# Side-chain swaps in a nanobody against head decoration protein

The target is head decoration protein: MTKDIPYNKPSFLHWEGHPTNSRAVLTAGEAFETGELLVFTDKGYEPYKGTELTADATKAPQGVVVAIALEDAAKGGKAACIVRVATVMKDKLTGVAADAFDTGKPLAGFDAHFSRQQIALVTSVEAQRAFK

The starting nanobody, numbered sequentially along its chain like the target, is: QVQLVESGGGLVQAGGSLRLSCAASGRHTSRYNKGWFRQAPGKEREFVAVVYYVAGSTDYAHSVKGRFTISRDNAKNTVYLQMNSLKPEDTAVYYCAVDRGASSPESWQYWGQGTQVTVSS

All structures and binding effects here are computer predictions, not measurements.

## Step 1: V54Q/A102I

Benchmarked against its parent, the starting design, the V54Q/A102I variant ranks lower for predicted binding. In the parent, CDR2 residue Val54 forms a backbone hydrogen bond with target Gly95 and nestles against Val96 and Leu107. CDR3 residue Ala102 bonds to the backbone of target Asp91 and touches Ala97 and Ala98. The variant cannot be placed reliably on the target, so its contacts are unknown. Polar glutamine may suit a greasy patch poorly, or isoleucine may crowd its neighbours. The parent stays.

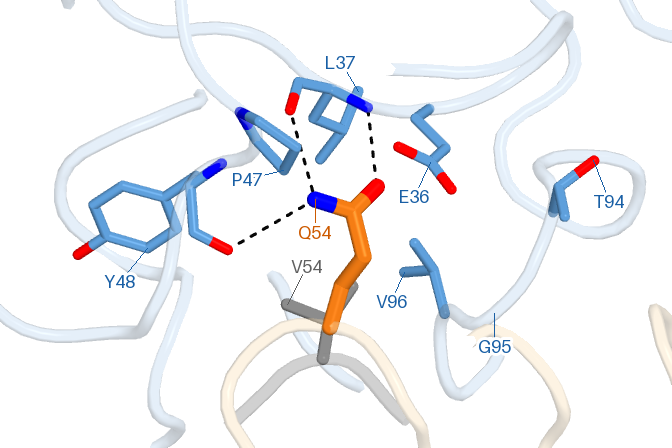
V54Q near target Tyr48, Gly95 and Val96, with the old side chain gray, the new one orange and target residues blue. Here and below, any dashes link polar atoms that lie close in one sampled model; the discussion ignores those that don't recur across predictions.

## Step 2: H28N/A55V

Relative to the parent, H28N/A55V is predicted to make the nanobody a far poorer binder. His28, in CDR1, hydrogen-bonds to target Glu33 and rests against it. Ala55, in CDR2, bonds to the backbone of target Lys49 and touches Pro106. No dependable complex emerges after the swaps. Asparagine may fall short of Glu33, or branched valine may strain the loop. Neither swap is kept.

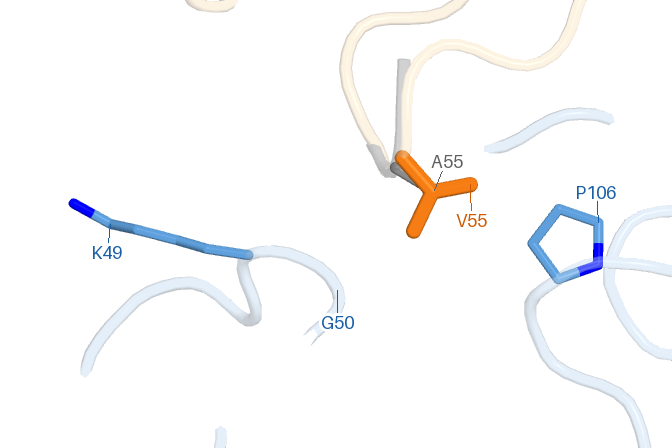
A55V beside target Lys49, Gly50 and Pro106.

## Step 3: Y52L/Y53A

Once Y52L/Y53A is in the sequence, predicted affinity is much lower. In CDR2, Tyr52 leans on target Ala97, while Tyr53 lies against target Gly95 and hydrogen-bonds to it, backbone to backbone. With both rings gone, the binding position becomes uncertain. Lost contact surface is a plausible cause, though the two swaps cannot be separated. The parent is retained.

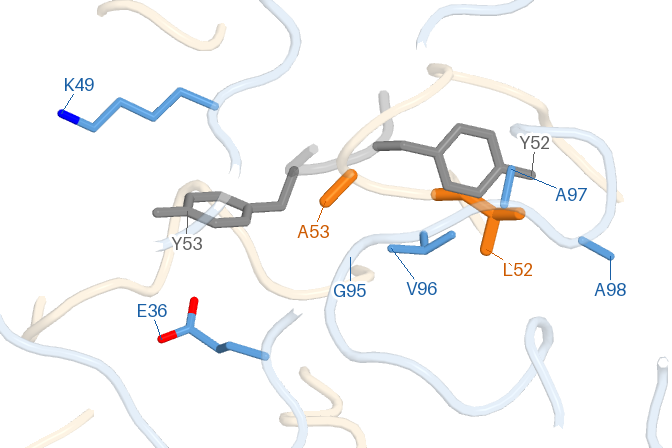
Y52L/Y53A near target Gly95, Val96 and Ala97.

## Step 4: Y52F/Y53W

In the prediction, it seems that Y52F/Y53W binds far less strongly than the parent. Both positions stay aromatic, yet their contacts with target Ala97 and Gly95 can no longer be traced. Phenylalanine lacks the tyrosine hydroxyl and tryptophan adds bulk, so rings alone do not appear sufficient. Both swaps are dropped.

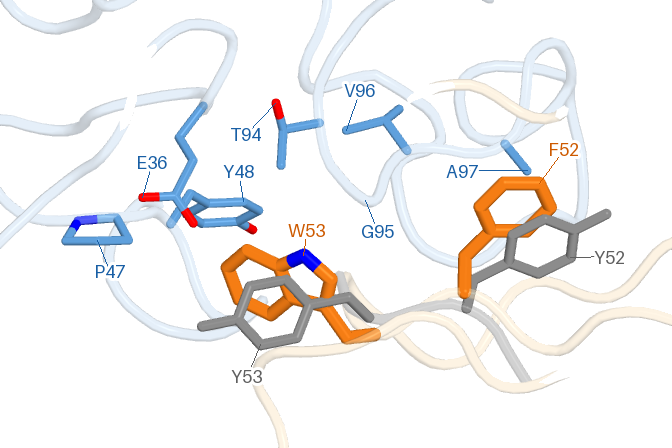
Y52F/Y53W near target Glu36, Gly95 and Ala97.

## Step 5: Y53W/R100T

Binding-wise, the Y53W/R100T variant is predicted to be severely impaired. In the parent, CDR3 residue Arg100 lies along target Thr94 and hydrogen-bonds to it and to the backbones of Thr34 and Gly95. Threonine has neither arginine's reach nor its charge, and no reliable complex results. Tryptophan again sits at position 53, so the loss cannot be assigned to Arg100 alone. The parent stands.

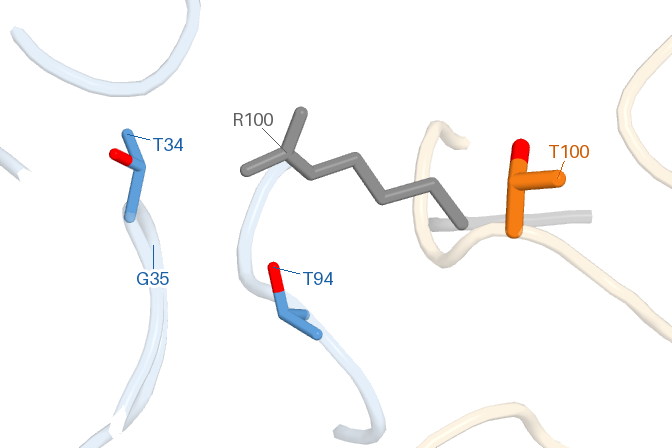
R100T beside target Thr34, Gly35 and Thr94.

## Step 6: V54T

In this model, V54T appears to leave the nanobody much worse at binding the target. Threonine has nearly the shape of valine, but puts a hydroxyl in place of a methyl at the position facing target Val96 and Leu107. This lone change leaves the complex uncertain, which suggests that the patch needs a nonpolar partner. Val54 stays.

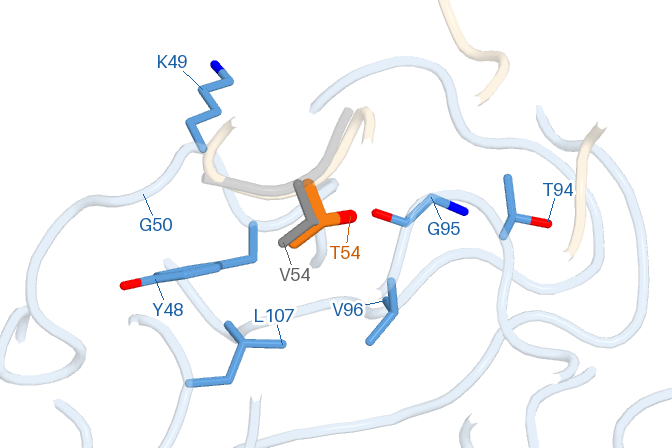
V54T among target Gly95, Val96 and Leu107.

## Step 7: V54F/A55L

Benchmarked against the parent, V54F/A55L ranks far lower for predicted binding. Both swaps keep the hydrophobic character that suits target Val96, Pro106 and Leu107, but the variant has no trustworthy placement. Backbone hydrogen bonds hold this part of the parent's CDR2 close to the target, probably leaving little room for larger side chains. The swaps are discarded.

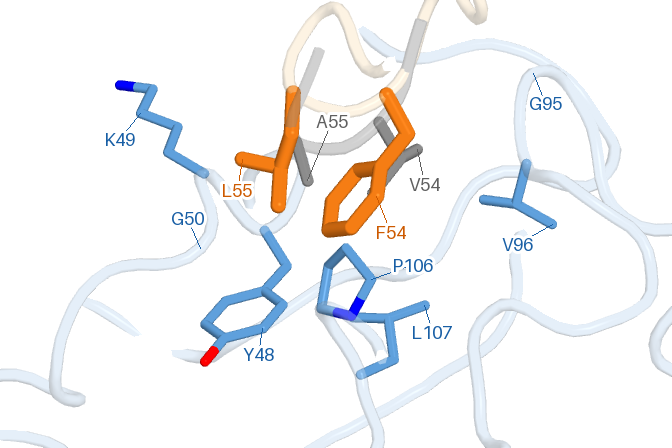
V54F/A55L near target Lys49, Val96, Pro106 and Leu107.

## Step 8: R27E/Y52F

Relative to the parent, R27E/Y52F is expected to make the nanobody a poorer binder. Arg27, in CDR1, forms a salt bridge with target Asp72, which glutamate would tend to repel. Tyr52, beside target Ala97, again loses its hydroxyl. The complex is too uncertain to show which matters more, and the parent remains.

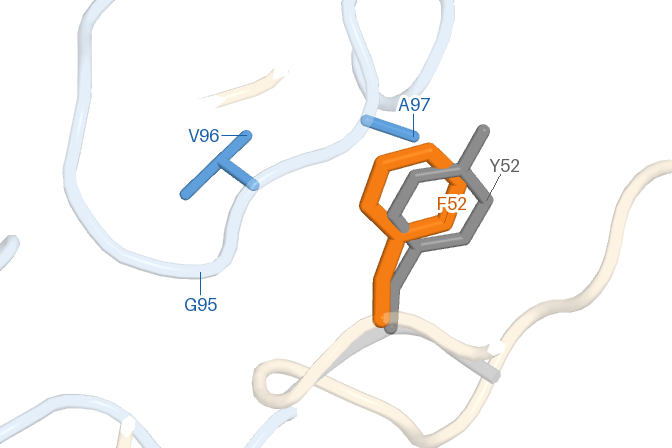
Y52F beside target Gly95, Val96 and Ala97.

## Step 9: S57M/S107T

Once S57M/S107T is in the sequence, predicted affinity is higher. Ser57, in CDR2, only grazes target Pro106, whereas Met57 settles against target Ala97, Ala100 and Pro106. Its long, flexible, nonpolar side chain suits a hydrophobic surface that serine hardly reaches. Position 107, in CDR3, makes no lasting contact as serine or threonine. Met57 is therefore the likelier contributor, although it is not tested alone. This variant becomes the parent.

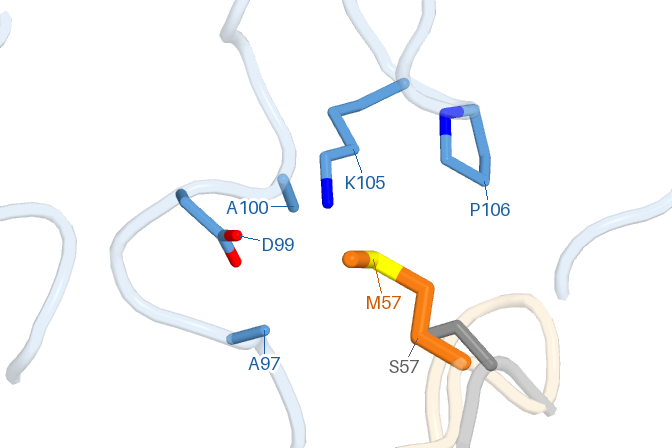
S57M near target Ala97, Ala100 and Pro106.

## Step 10: Y52L/V54M

It seems from the model that Y52L/V54M binds much less strongly than the new parent. Leucine removes the ring beside target Ala97, and methionine lengthens the side chain facing target Val96 and Leu107. No convincing complex forms. Both swaps are hydrophobic, so shape may matter here as well as polarity. Neither is carried forward.

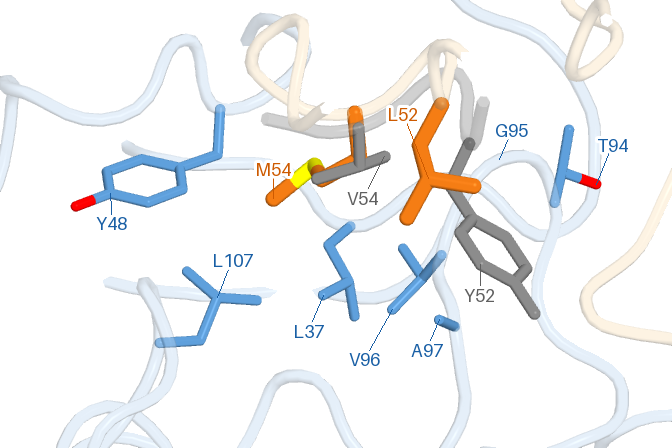
Y52L/V54M near target Val96, Ala97 and Leu107.

## Step 11: R27H/Y52I

Binding-wise, the R27H/Y52I variant is expected to be greatly impaired. In this parent, Arg27 only brushes target Asp72, while Tyr52 still rests on target Ala97. The variant's contacts cannot be established. Because Arg27 has little contact to lose and every variant lacking Tyr52 has fared worse, Y52I is the likelier cause. The parent is unchanged.

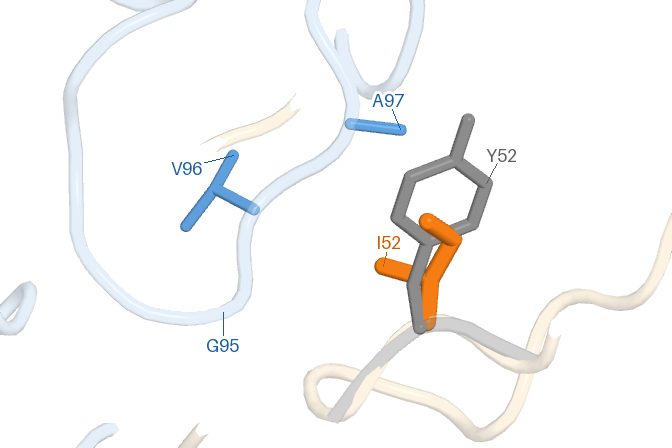
Y52I beside target Gly95, Val96 and Ala97.

## Step 12: G101T

In this model, G101T appears to leave the nanobody better at binding the target. Gly101, in CDR3, merely skims target Asp91 and Leu93. Threonine supplies a side chain that rests against target Lys92, and binder Arg100 gains a hydrogen bond to the Lys92 backbone. Binder Ala102 loses its backbone bond and close contact with Asp91. The added surface, and perhaps a stiffer loop, seem to outweigh that cost. Thr101 joins the parent.

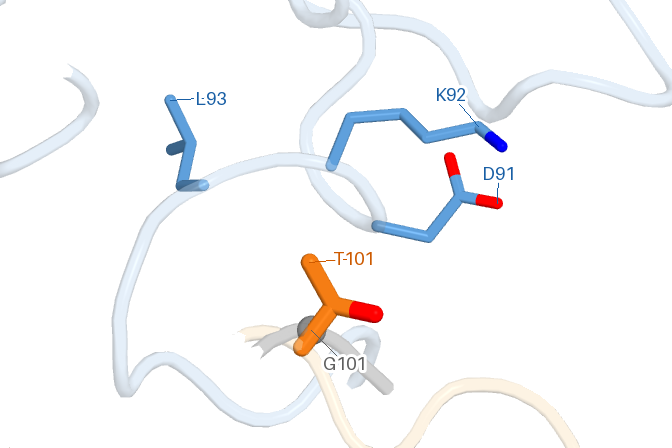
G101T beside target Asp91, Lys92 and Leu93.

## Step 13: Y53L/D99G

Benchmarked against the parent, Y53L/D99G ranks higher for predicted binding. Leu53 keeps the tyrosine's backbone bond and contact with target Gly95, so the ring is dispensable here. Binder position 99, in CDR3, has no persistent target contact before or after.

The differences appear nearby. Binder Arg100 gives up hydrogen bonds to target Ser11 and the Lys92 backbone, forms a salt bridge with Glu33 and regains its bond to the Thr34 backbone. Binder Ala102 recovers its backbone bond with Asp91. Removing the neighbouring negative charge may free Arg100, or glycine may let the loop resettle, but neither swap is isolated. Both enter the parent.

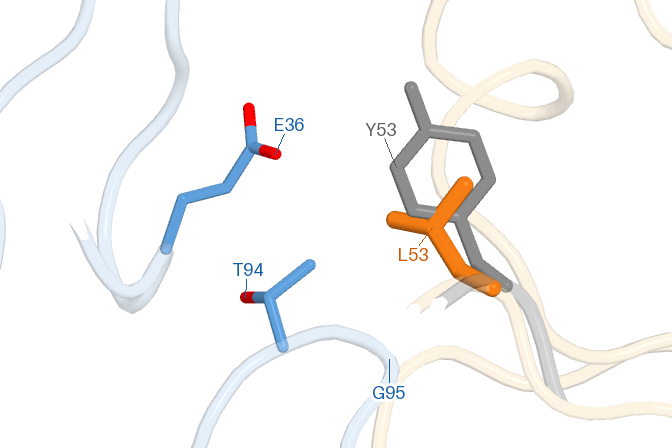
Y53L near target Glu36, Thr94 and Gly95.

## Step 14: L53H

Relative to the parent, L53H is predicted to make the nanobody a roughly equivalent binder. Histidine preserves the backbone bond and contact with target Gly95, although binder Arg100 loses its salt bridge to Glu33. A bond made through the main chain may explain why such different side chains serve. Leu53 is retained.

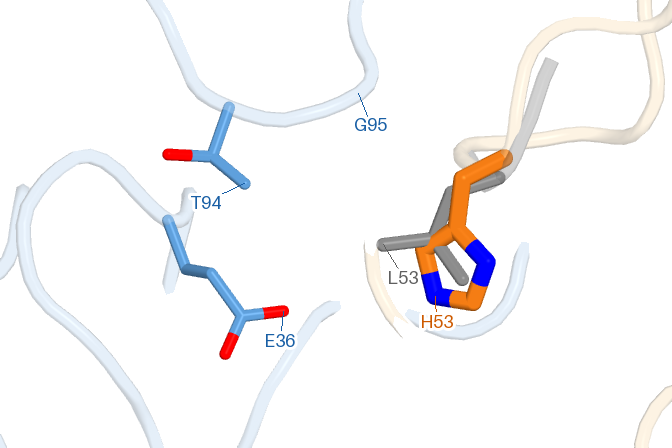
L53H near target Glu36, Thr94 and Gly95.

## Step 15: A102L

Once A102L is in the sequence, predicted affinity is far lower. Ala102 fits against target Asp91, Ala97 and Ala98, whereas leucine holds no stable contact. The backbone bond to Asp91 disappears, and neighbouring binder Ser103 loses its own backbone bond to Asp91 and its contact with Lys92. The larger side chain probably pushes this stretch of CDR3 away, consistent with the isoleucine variant in step 1. Ala102 stays.

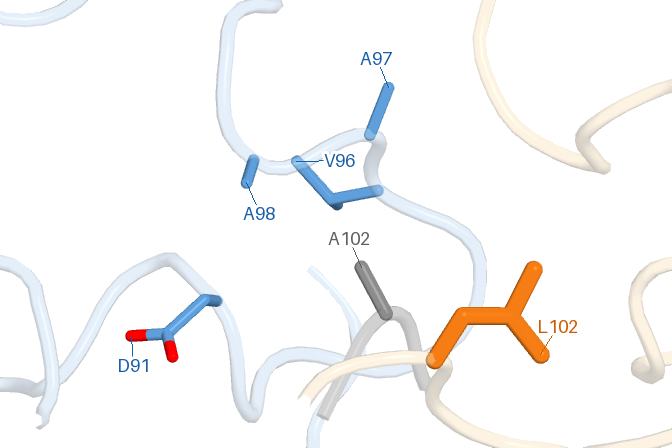
A102L near target Asp91, Val96, Ala97 and Ala98.

## What the target wants from a binder

The best design comes from step 13 and carries Y53L/S57M/D99G/G101T/S107T. It is predicted to bind far better than the starting nanobody, with a confidently modelled interface.

Its sequence is: QVQLVESGGGLVQAGGSLRLSCAASGRHTSRYNKGWFRQAPGKEREFVAVVYLVAGMTDYAHSVKGRFTISRDNAKNTVYLQMNSLKPEDTAVYYCAVGRTASSPETWQYWGQGTQVTVSS

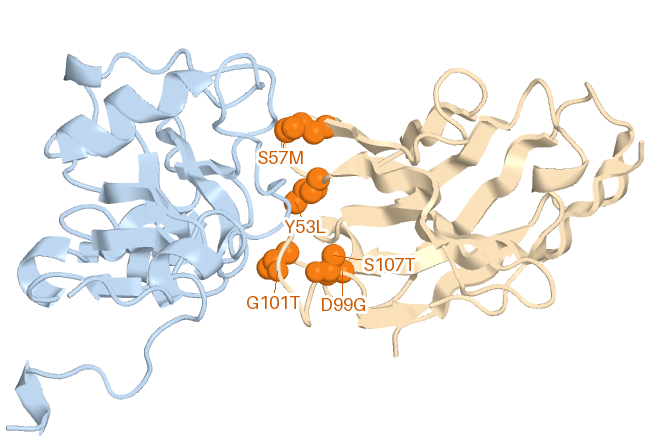
The final complex, with the target pale blue, the binder pale orange and side chains that differ from the start as orange spheres.

The predictions favor a binder that grips the target loop from Asp91 to Ala98 through its main chain. Binder Leu53, Val54 and Arg100 bond to the Gly95 backbone, and Ala102 and Ser103 to that of Asp91. Binder His28, Arg31 and Arg100 offer hydrogen bonds or positive charge to target Glu33, with Arg31 also pairing with Glu36.

In the close-fitting positions, the predictions favor compact, nonpolar valine at 54 and tiny alanine at 102. Tyr52 and Ala55 also seem worth keeping, though each changes only alongside another swap. There is room for a long hydrophobic side chain at 57 and a small one, threonine, at 101. With glycine at 99, position 53 accepts leucine or histidine.

The changes to avoid, on these predictions, are polarity at 54 and added bulk at 102, and probably also bulk at 54 or 55, tryptophan at 53, and the loss of Tyr52 or Arg100.